The target is a nucleotidyltransferase domain-containing protein from Chitinophagaceae, possibly just one domain of it: MDNRVAQIAKEYKTNLQQIYGNELAELVLFGSHARGDYHEESDIDFAIVLHSPDTRASAELIKTSPLSSRLSIKYGVAISSLPVALHKKQTSMLGVYREIRKDGITI

The starting binder is a nanobody, numbered sequentially along its chain: QVQLVESGGGLVRTGGSLRLSCAASGSSLSLFTVKWYRQAPGLQREWIATIFVSGSTNYASSVEGRFTGSRENEETVYLYLNNLEPEDTAVYYCEVKDFSTGETYWGQGTQVTVSS

A model of the two together, with the target as the first chain:
Amino acid sequence: MDNRVAQIAKEYKTNLQQIYGNELAELVLFGSHARGDYHEESDIDFAIVLHSPDTRASAELIKTSPLSSRLSIKYGVAISSLPVALHKKQTSMLGVYREIRKDGITI
Amino acid sequence: QVQLVESGGGLVRTGGSLRLSCAASGSSLSLFTVKWYRQAPGLQREWIATIFVSGSTNYASSVEGRFTGSRENEETVYLYLNNLEPEDTAVYYCEVKDFSTGETYWGQGTQVTVSS
Repeated sequence: MDNRVAQIAKEYKTNLQQIYGNELAELVLFGSHARGDYHEESDIDFAIVLHSPDTRASAELIKTSPLSSRLSIKYGVAISSLPVALHKKQTSMLGVYREIRKDGITI
Repeated sequence: QVQLVESGGGLVRTGGSLRLSCAASGSSLSLFTVKWYRQAPGLQREWIATIFVSGSTNYASSVEGRFTGSRENEETVYLYLNNLEPEDTAVYYCEVKDFSTGETYWGQGTQVTVSS
């Protein structure tokens, strides 16, 4: 993981904790930055893992987009977020969740 | 810039209850984490409650079980003060954080006075 990506990830997690409190189970870097095969314009992909069993991605993106937009502008990057329930992150057979489990870096 | 107004303070007897309100002038608080603080005369400001954007809440041990924060609508965040004691006498403040700018804002405070 690139040092600048690590700095961004830490700041994102700290602010997400202020949005969610104890509902934030984990923040997981995935995609090209977690695998190390990113290019200059690759998104920085995060899974926002929440304890609520019925997490709805669109509702959580509304709650978090002010923060992710600010950090994207601050660092000149594209932050892409995937809100997901902890149980789905742990058990879903969908390709993106298998990738998160295989290659993801917990922040 | 966000302007906050606390309200709902007053004089109550020991064992009484009050509902404090935190509202932003002309805007919603639905995307703001709200913290409540209080300051008794001669003491430092004390954190007492956080009502997160998510709706979850945390409380200081001094008030847990007696105070409840809630989001009942998009405009106002409430703090219910129950079973009040003279030690709860203070000016109560709300603080909000705007995640789009990273700025925090404070209200002017509302006085709570608990008589024996």

The site on the target combines helical residues Asn15 and Gln17 to Tyr20, the loop from Gly21 to Glu23, and a second helical patch of Ile62, Lys63, Pro66, Leu67 and Arg70. Nothing here has been made or measured; all structures and outcomes are computed. Each round edits the current lead, initially the starting binder. Edited positions belong to the binder, and the residues they touch belong to the target.

Q: Round 1 makes V53N and F99Q. Val53 in CDR2 shares a backbone hydrogen bond with Ile19 and rests against Ile19 and Lys63. Phe99 in CDR3 lies against Gln18, Ile19 and Leu67, its backbone bonding to Arg70. What's the verdict?

A: Unfavourable, with far weaker predicted binding. No reliable pose emerges. Both edits put polar amides beside Ile19, probably sacrificing hydrophobic contact.

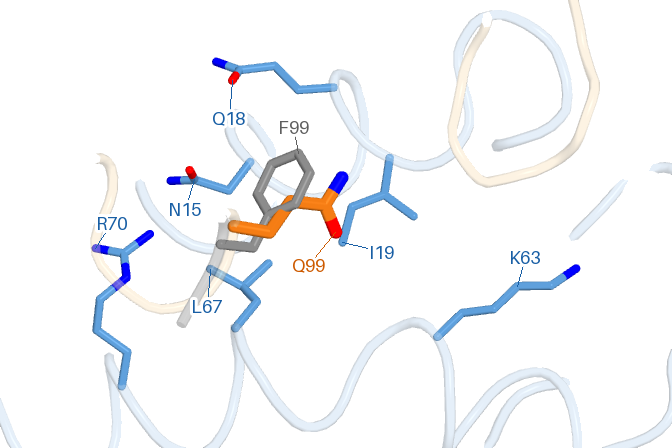
F99Q overlaid on the lead's pose near Gln18, Ile19 and Leu67, with the old side chain gray, the new one orange and target residues blue. Throughout, dashed lines are the polar contacts of just the one model drawn; only those that persist from model to model count as bonds in the text.

Q: Round 2 tries S54A and F99L. Ser54 in CDR2 hydrogen-bonds to the backbones of Ile19 and Tyr20, while Phe99 covers Ile19 and Leu67. Would these edits make the binder better?

A: Probably not; predicted binding looks far worse, and the placement is uncertain. Alanine lacks serine's hydroxyl and leucine lacks the broad ring, so either could be responsible.

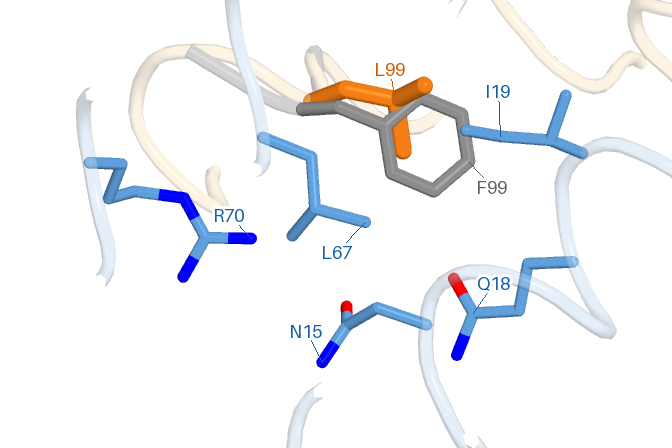
F99L beside Gln18, Ile19 and Leu67.

Q: Round 3 brings F52Y and N58D to CDR2. Phe52 lies along Gln18, Ile19, Tyr20 and Gly21, and Asn58 grazes Asn22. Is this variant a stronger or weaker binder than the current lead?

A: Stronger, by prediction, and both edits carry forward. Tyr52 keeps the ring's four partners, and Asp58 still grazes Asn22. These unchanged contacts explain neither the gain nor which edit supplies it.

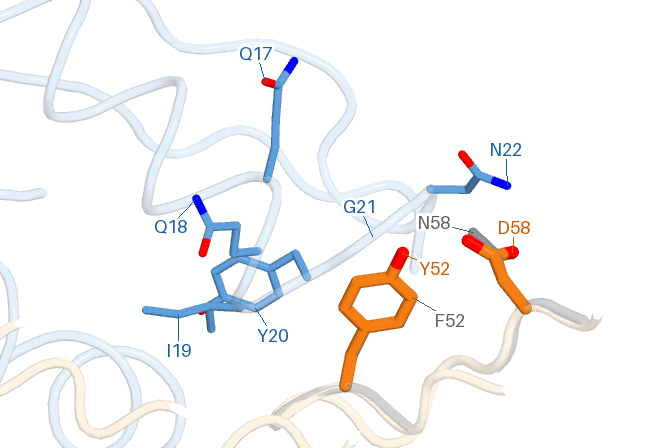
F52Y and N58D along the target stretch from Gln17 to Asn22.

Q: Round 4 introduces S54E and F99R, where Ser54 bonds to the Tyr20 backbone and Phe99 meets Ile19 and Leu67. Is the binder improved?

A: It appears not; predicted binding worsens greatly, with no dependable pose. Glutamate may crowd the target backbone, and arginine brings charge to a greasy patch near Arg70.

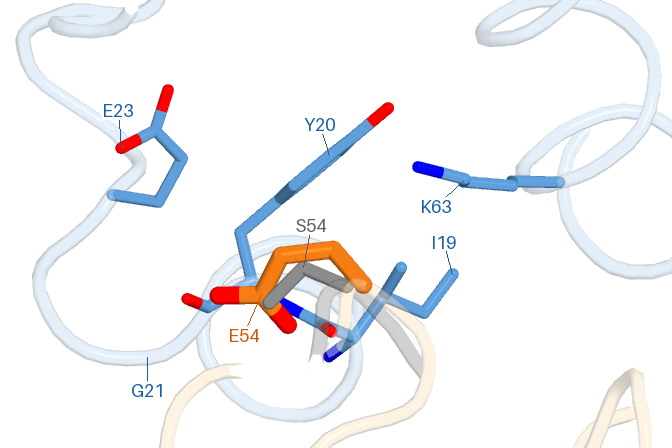
S54E overlaid on the lead's pose near Ile19, Tyr20 and Glu23.

Q: Round 5 pairs Y52E with V53M. Tyr52 spans Gln18 to Gly21, and Val53 contacts Ile19 and Lys63. What's the verdict?

A: Unfavourable: computed binding is far weaker, and the variant cannot be placed with confidence. Glutamate gives up the flat ring, while methionine may be too long for valine's space.

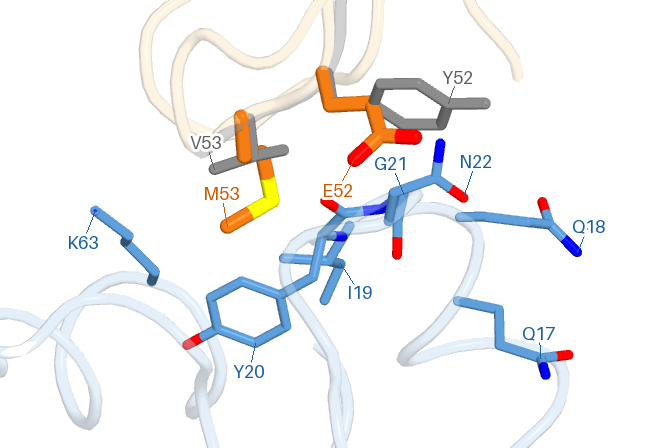
Y52E and V53M overlaid on the lead's pose near Gln18, Ile19 and Lys63.

Q: Round 6 makes only S100A, in CDR3, where Ser100 leans on Pro66. Would it make the binder better?

A: Probably not; predicted binding looks about the same, so the lead stays. Ala100 also leans on Pro66, suggesting that this contact needs no hydroxyl.

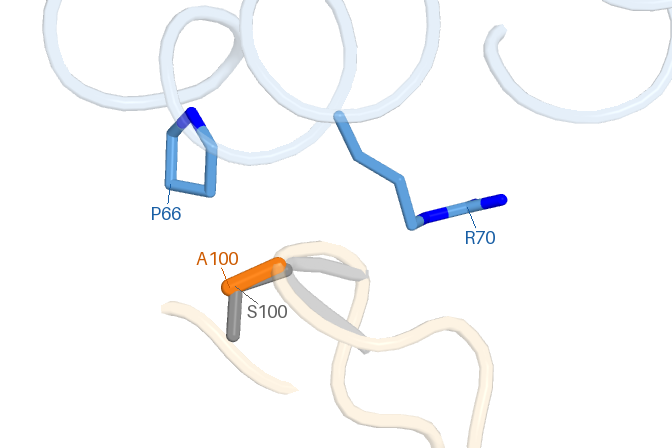
S100A beside Pro66 and Arg70.

Q: Round 7 tries S54N and S100N, replacing the serines that contact Tyr20 and Pro66, respectively. Is this variant stronger or weaker than the current lead?

A: Much weaker in the prediction, with no settled pose. Asparagine is still polar but bulkier, so tight space at either position may be the problem.

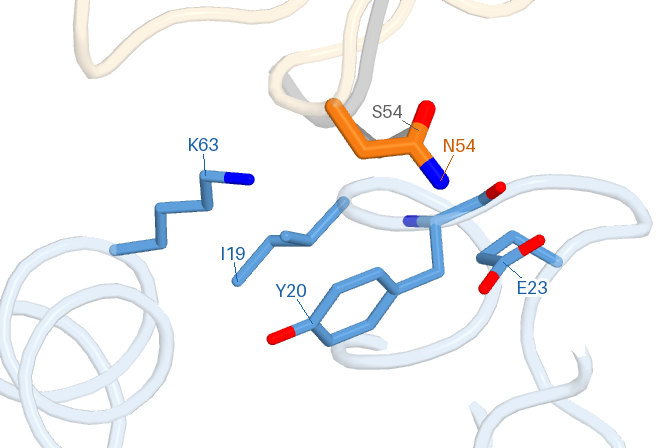
S54N overlaid on the lead's pose near Ile19 and Tyr20.

Q: Round 8 combines T33L and Y52K. Thr33 in CDR1 hydrogen-bonds to the Gln18 backbone, and Tyr52 covers Gln18 to Gly21. Is the binder improved?

A: It appears not; modelled binding falls sharply and the pose is unresolved. Leucine cannot supply threonine's side-chain bond, and flexible lysine is probably a poor substitute for a ring.

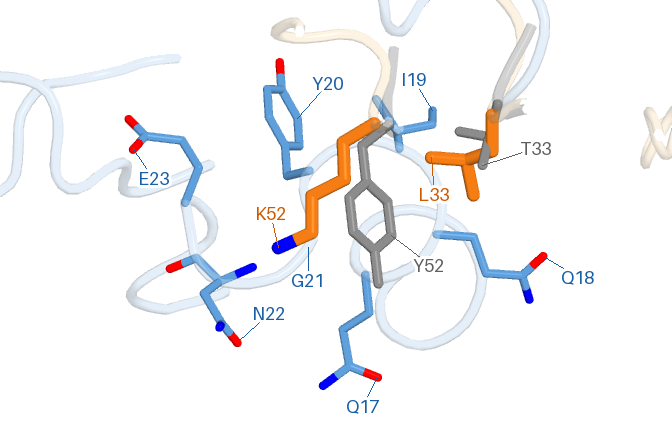
T33L and Y52K overlaid on the lead's pose near Gln18 to Gly21.

Q: Round 9 makes Y52H alone, again changing the residue that lies along Gln18 to Gly21. What's the verdict?

A: Unfavourable, with far weaker predicted binding and no trustworthy pose. This single edit isolates position 52. Histidine is aromatic too, so the surface seems to need a larger, less polar ring.

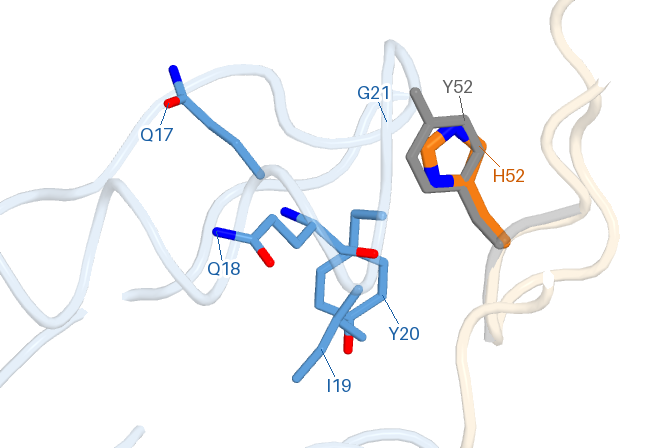
Y52H overlaid on the lead's pose near Gln17 to Gly21.

Q: Round 10 tries Y52S and D58Q. Tyr52 contacts Gln18 to Gly21, whereas Asp58 only brushes Asn22. Would these edits make the binder better?

A: Probably not; the prediction is far worse and offers no firm placement. Given round 9, losing the ring is the likelier cause, although D58Q is not tested separately.

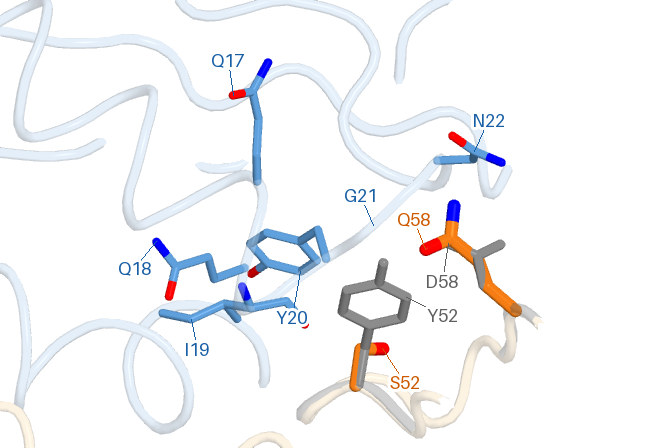
Y52S and D58Q overlaid on the lead's pose near Gln17 to Asn22.

Q: Round 11 makes L31G in CDR1. In the current lead, Leu31 lightly touches Ile62, Lys63 and Pro66. Is the variant stronger or weaker?

A: Much weaker, as modelled. Gly31 holds no lasting contact with the target. Leucine's light hydrophobic touch may matter more than it looks, or glycine may leave the loop too flexible.

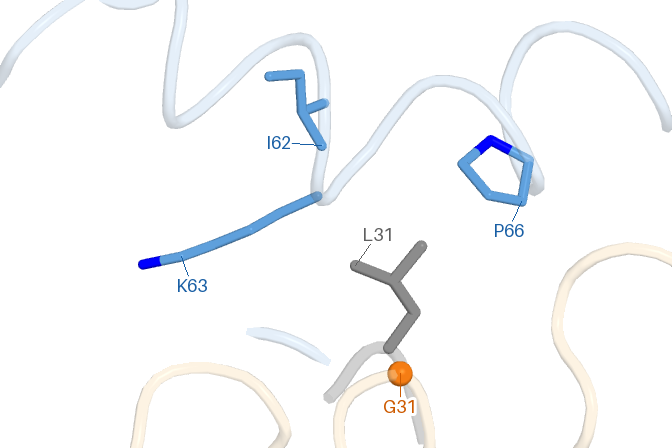
L31G opposite Ile62, Lys63 and Pro66.

Q: Round 12 makes F32M, at a CDR1 residue with no persistent target contact. Is the binder improved?

A: It appears so; predicted binding strengthens, and F32M joins the lead. Met32 has no persistent contact either, so the interface offers no explanation. An effect on the shape of CDR1 is possible.

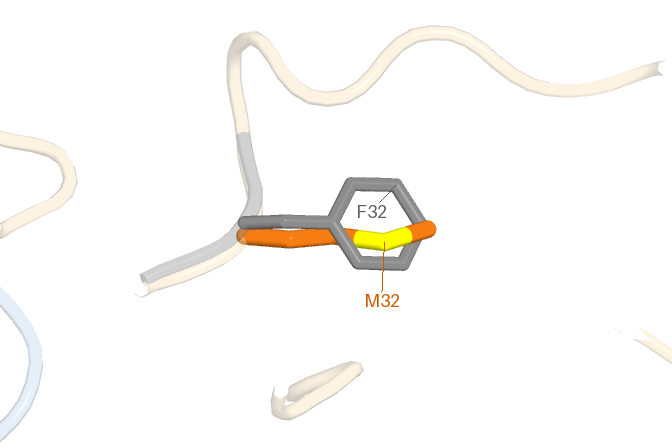
F32M, with no target residue close enough to draw.

Q: Round 13 pairs L31W with V53K. Leu31 now rests against Ile62 and Lys63, and Val53 against Ile19 and Lys63. What's the verdict?

A: Unfavourable: binding is predicted to be far weaker, with no convincing pose. Tryptophan may be too bulky, and the new lysine would bring positive charge close to the target's Lys63.

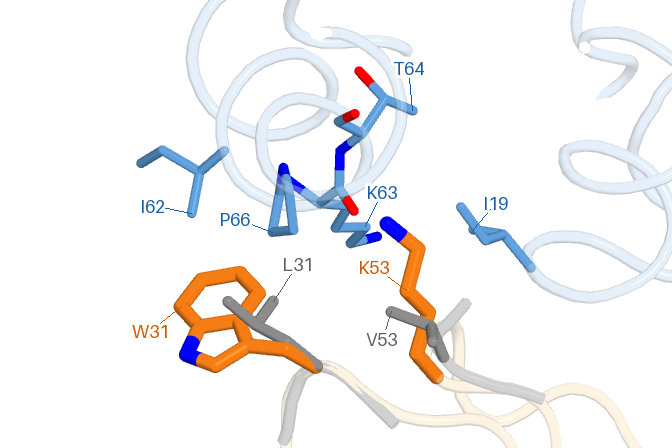
L31W and V53K overlaid on the lead's pose near Ile19, Ile62 and Lys63.

Q: Round 14 makes K97L and S100A in CDR3. Lys97 hydrogen-bonds to Gln18, and Ser100 sits against Pro66. Would these edits make the binder better?

A: Probably, yes; predicted binding improves, and both carry forward. Leu97 packs against Gln18, the binder's Lys35 gains a hydrogen bond to that residue, and Ala100 just brushes Pro66 and Arg70. S100A alone was neutral in an earlier lead, which points toward K97L. Gln18 plausibly benefits from nonpolar cover while keeping a bonding partner.

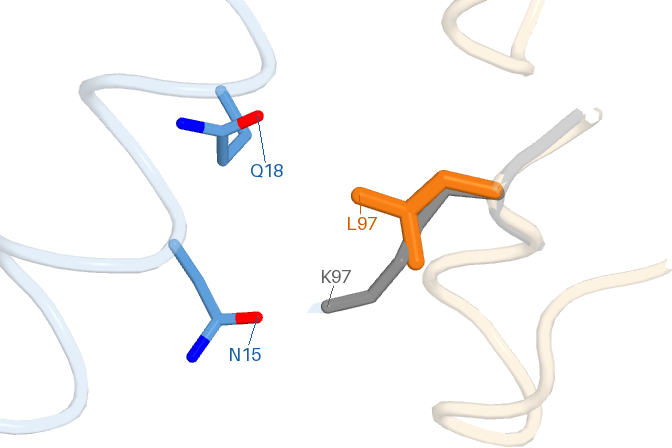
K97L beside Asn15 and Gln18.

Q: Round 15 tries T33M and T101E. Thr33 bonds to the Gln18 backbone, and Thr101 in CDR3 grazes Arg70. Is this variant stronger or weaker than the current lead?

A: Weaker, by prediction. Met33 packs against Gln18 without the hydrogen bond, and the bond from the binder's Lys35 disappears too. Glu101 only grazes Arg70 despite their opposite charges. The two lost bonds are the likely cost.

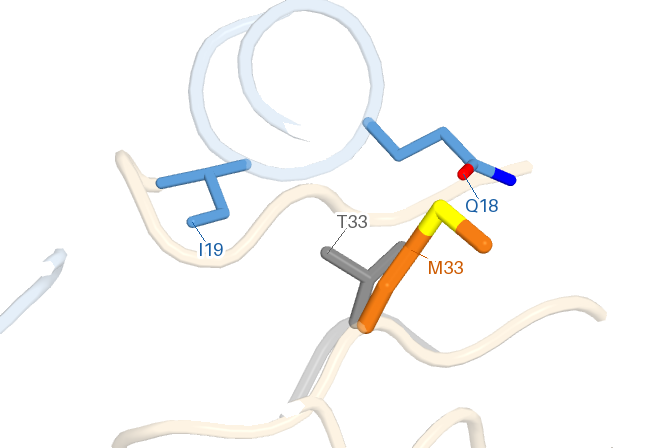
T33M beside Gln18 and Ile19.

Q: Round 16 combines Y52Q and F99I. Tyr52 lies along Gln18 to Gly21, and Phe99 against Gln18, Ile19 and Leu67. Is the binder improved?

A: It appears not; computed binding worsens greatly, leaving the pose in doubt. Both rings that contact Gln18 and Ile19 are gone, and neither replacement is likely to cover as much surface.

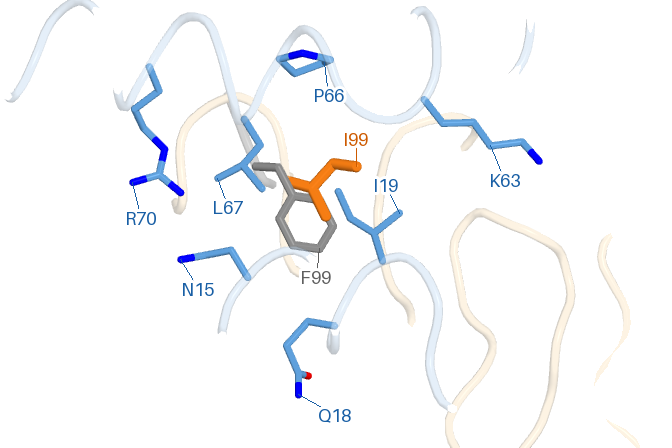
F99I overlaid on the lead's pose near Gln18, Ile19 and Leu67.

Q: Round 17 makes Y52F and S54M. Tyr52 covers Gln18 to Gly21, while Ser54 hydrogen-bonds to the backbones of Ile19 and Tyr20 and rests against Tyr20. What's the verdict?

A: Unfavourable, with far weaker predicted binding. Phe52 keeps all four partners, but Met54 loses the hydrogen bonds and simply packs against Tyr20 and Glu23. That makes S54M the main suspect, though Y52F may contribute.

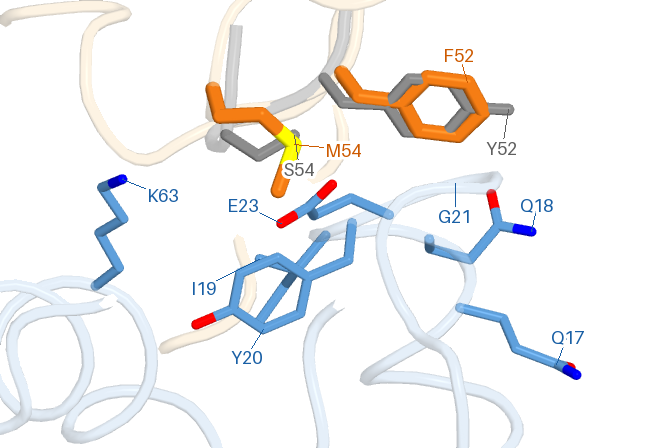
Y52F and S54M near Gln18, Ile19, Tyr20 and Glu23.

Q: Round 18 tries T33I and A100D. Thr33 bonds to the Gln18 backbone, and Ala100 brushes Pro66 and Arg70. Would these edits make the binder better?

A: Probably not; predicted binding looks far worse, with no credible pose. Isoleucine keeps threonine's branching but lacks its hydroxyl, and aspartate may sit poorly against Pro66 even with Arg70 nearby.

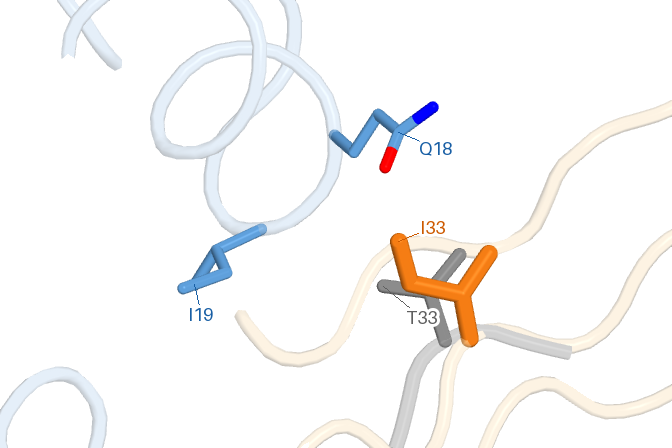
T33I beside Gln18 and Ile19.

Q: Round 19 pairs K35T with Y52N. Lys35 in CDR1 hydrogen-bonds to Gln18, and Tyr52 spans Gln18 to Gly21. Is this variant stronger or weaker than the current lead?

A: Much weaker in the prediction, and it cannot be placed reliably. Threonine is probably too short to reach Gln18, and asparagine removes the ring at 52.

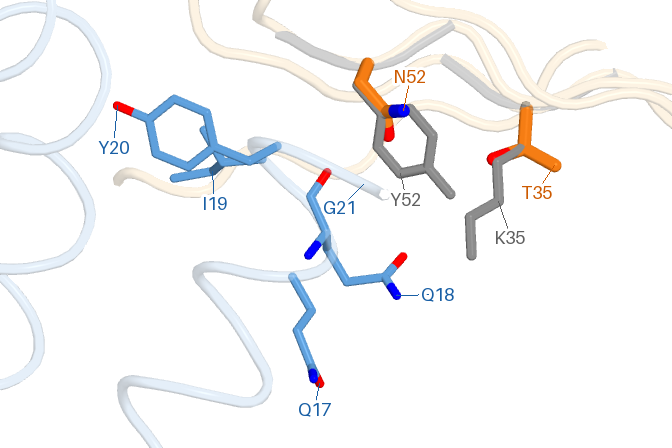
K35T and Y52N overlaid on the lead's pose near Gln17 to Gly21.

The best design overall is the lead from round 14, carrying F32M, F52Y, N58D, K97L and S100A. It is predicted to bind far better than the start, with a confidently modelled interface: QVQLVESGGGLVRTGGSLRLSCAASGSSLSLMTVKWYRQAPGLQREWIATIYVSGSTDYASSVEGRFTGSRENEETVYLYLNNLEPEDTAVYYCEVLDFATGETYWGQGTQVTVSS

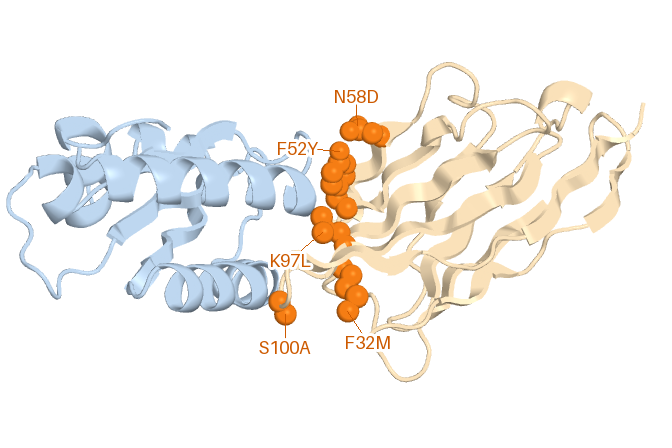
The final complex, with the target pale blue, the binder pale orange and side chains that differ from the start as orange spheres.

Against this target, the predictions favour a binder that surrounds Gln18 to Tyr20 with both hydrophobic cover and hydrogen bonds. The cover comes from a large aromatic ring at binder position 52, with tyrosine in the best design, along with compact Val53, Leu97 and Phe99. The bonds come from the small hydroxyl side chains of Thr33 and Ser54, which reach the target backbone, from the Val53 and Ser54 backbones, and from Lys35, which reaches Gln18. Leu31 adds a medium-sized hydrophobic contact with Ile62, and position 100 accepts serine or alanine. Met32 and Asp58 accompany predicted gains that contacts do not explain.

The predictions argue against histidine or non-aromatic residues at 52 and against glycine at 31. They also disfavour losing the ring at 99, replacing the hydroxyl residues at 33 and 54, or putting longer or polar side chains at 53, although those lessons rest on paired edits and are less certain.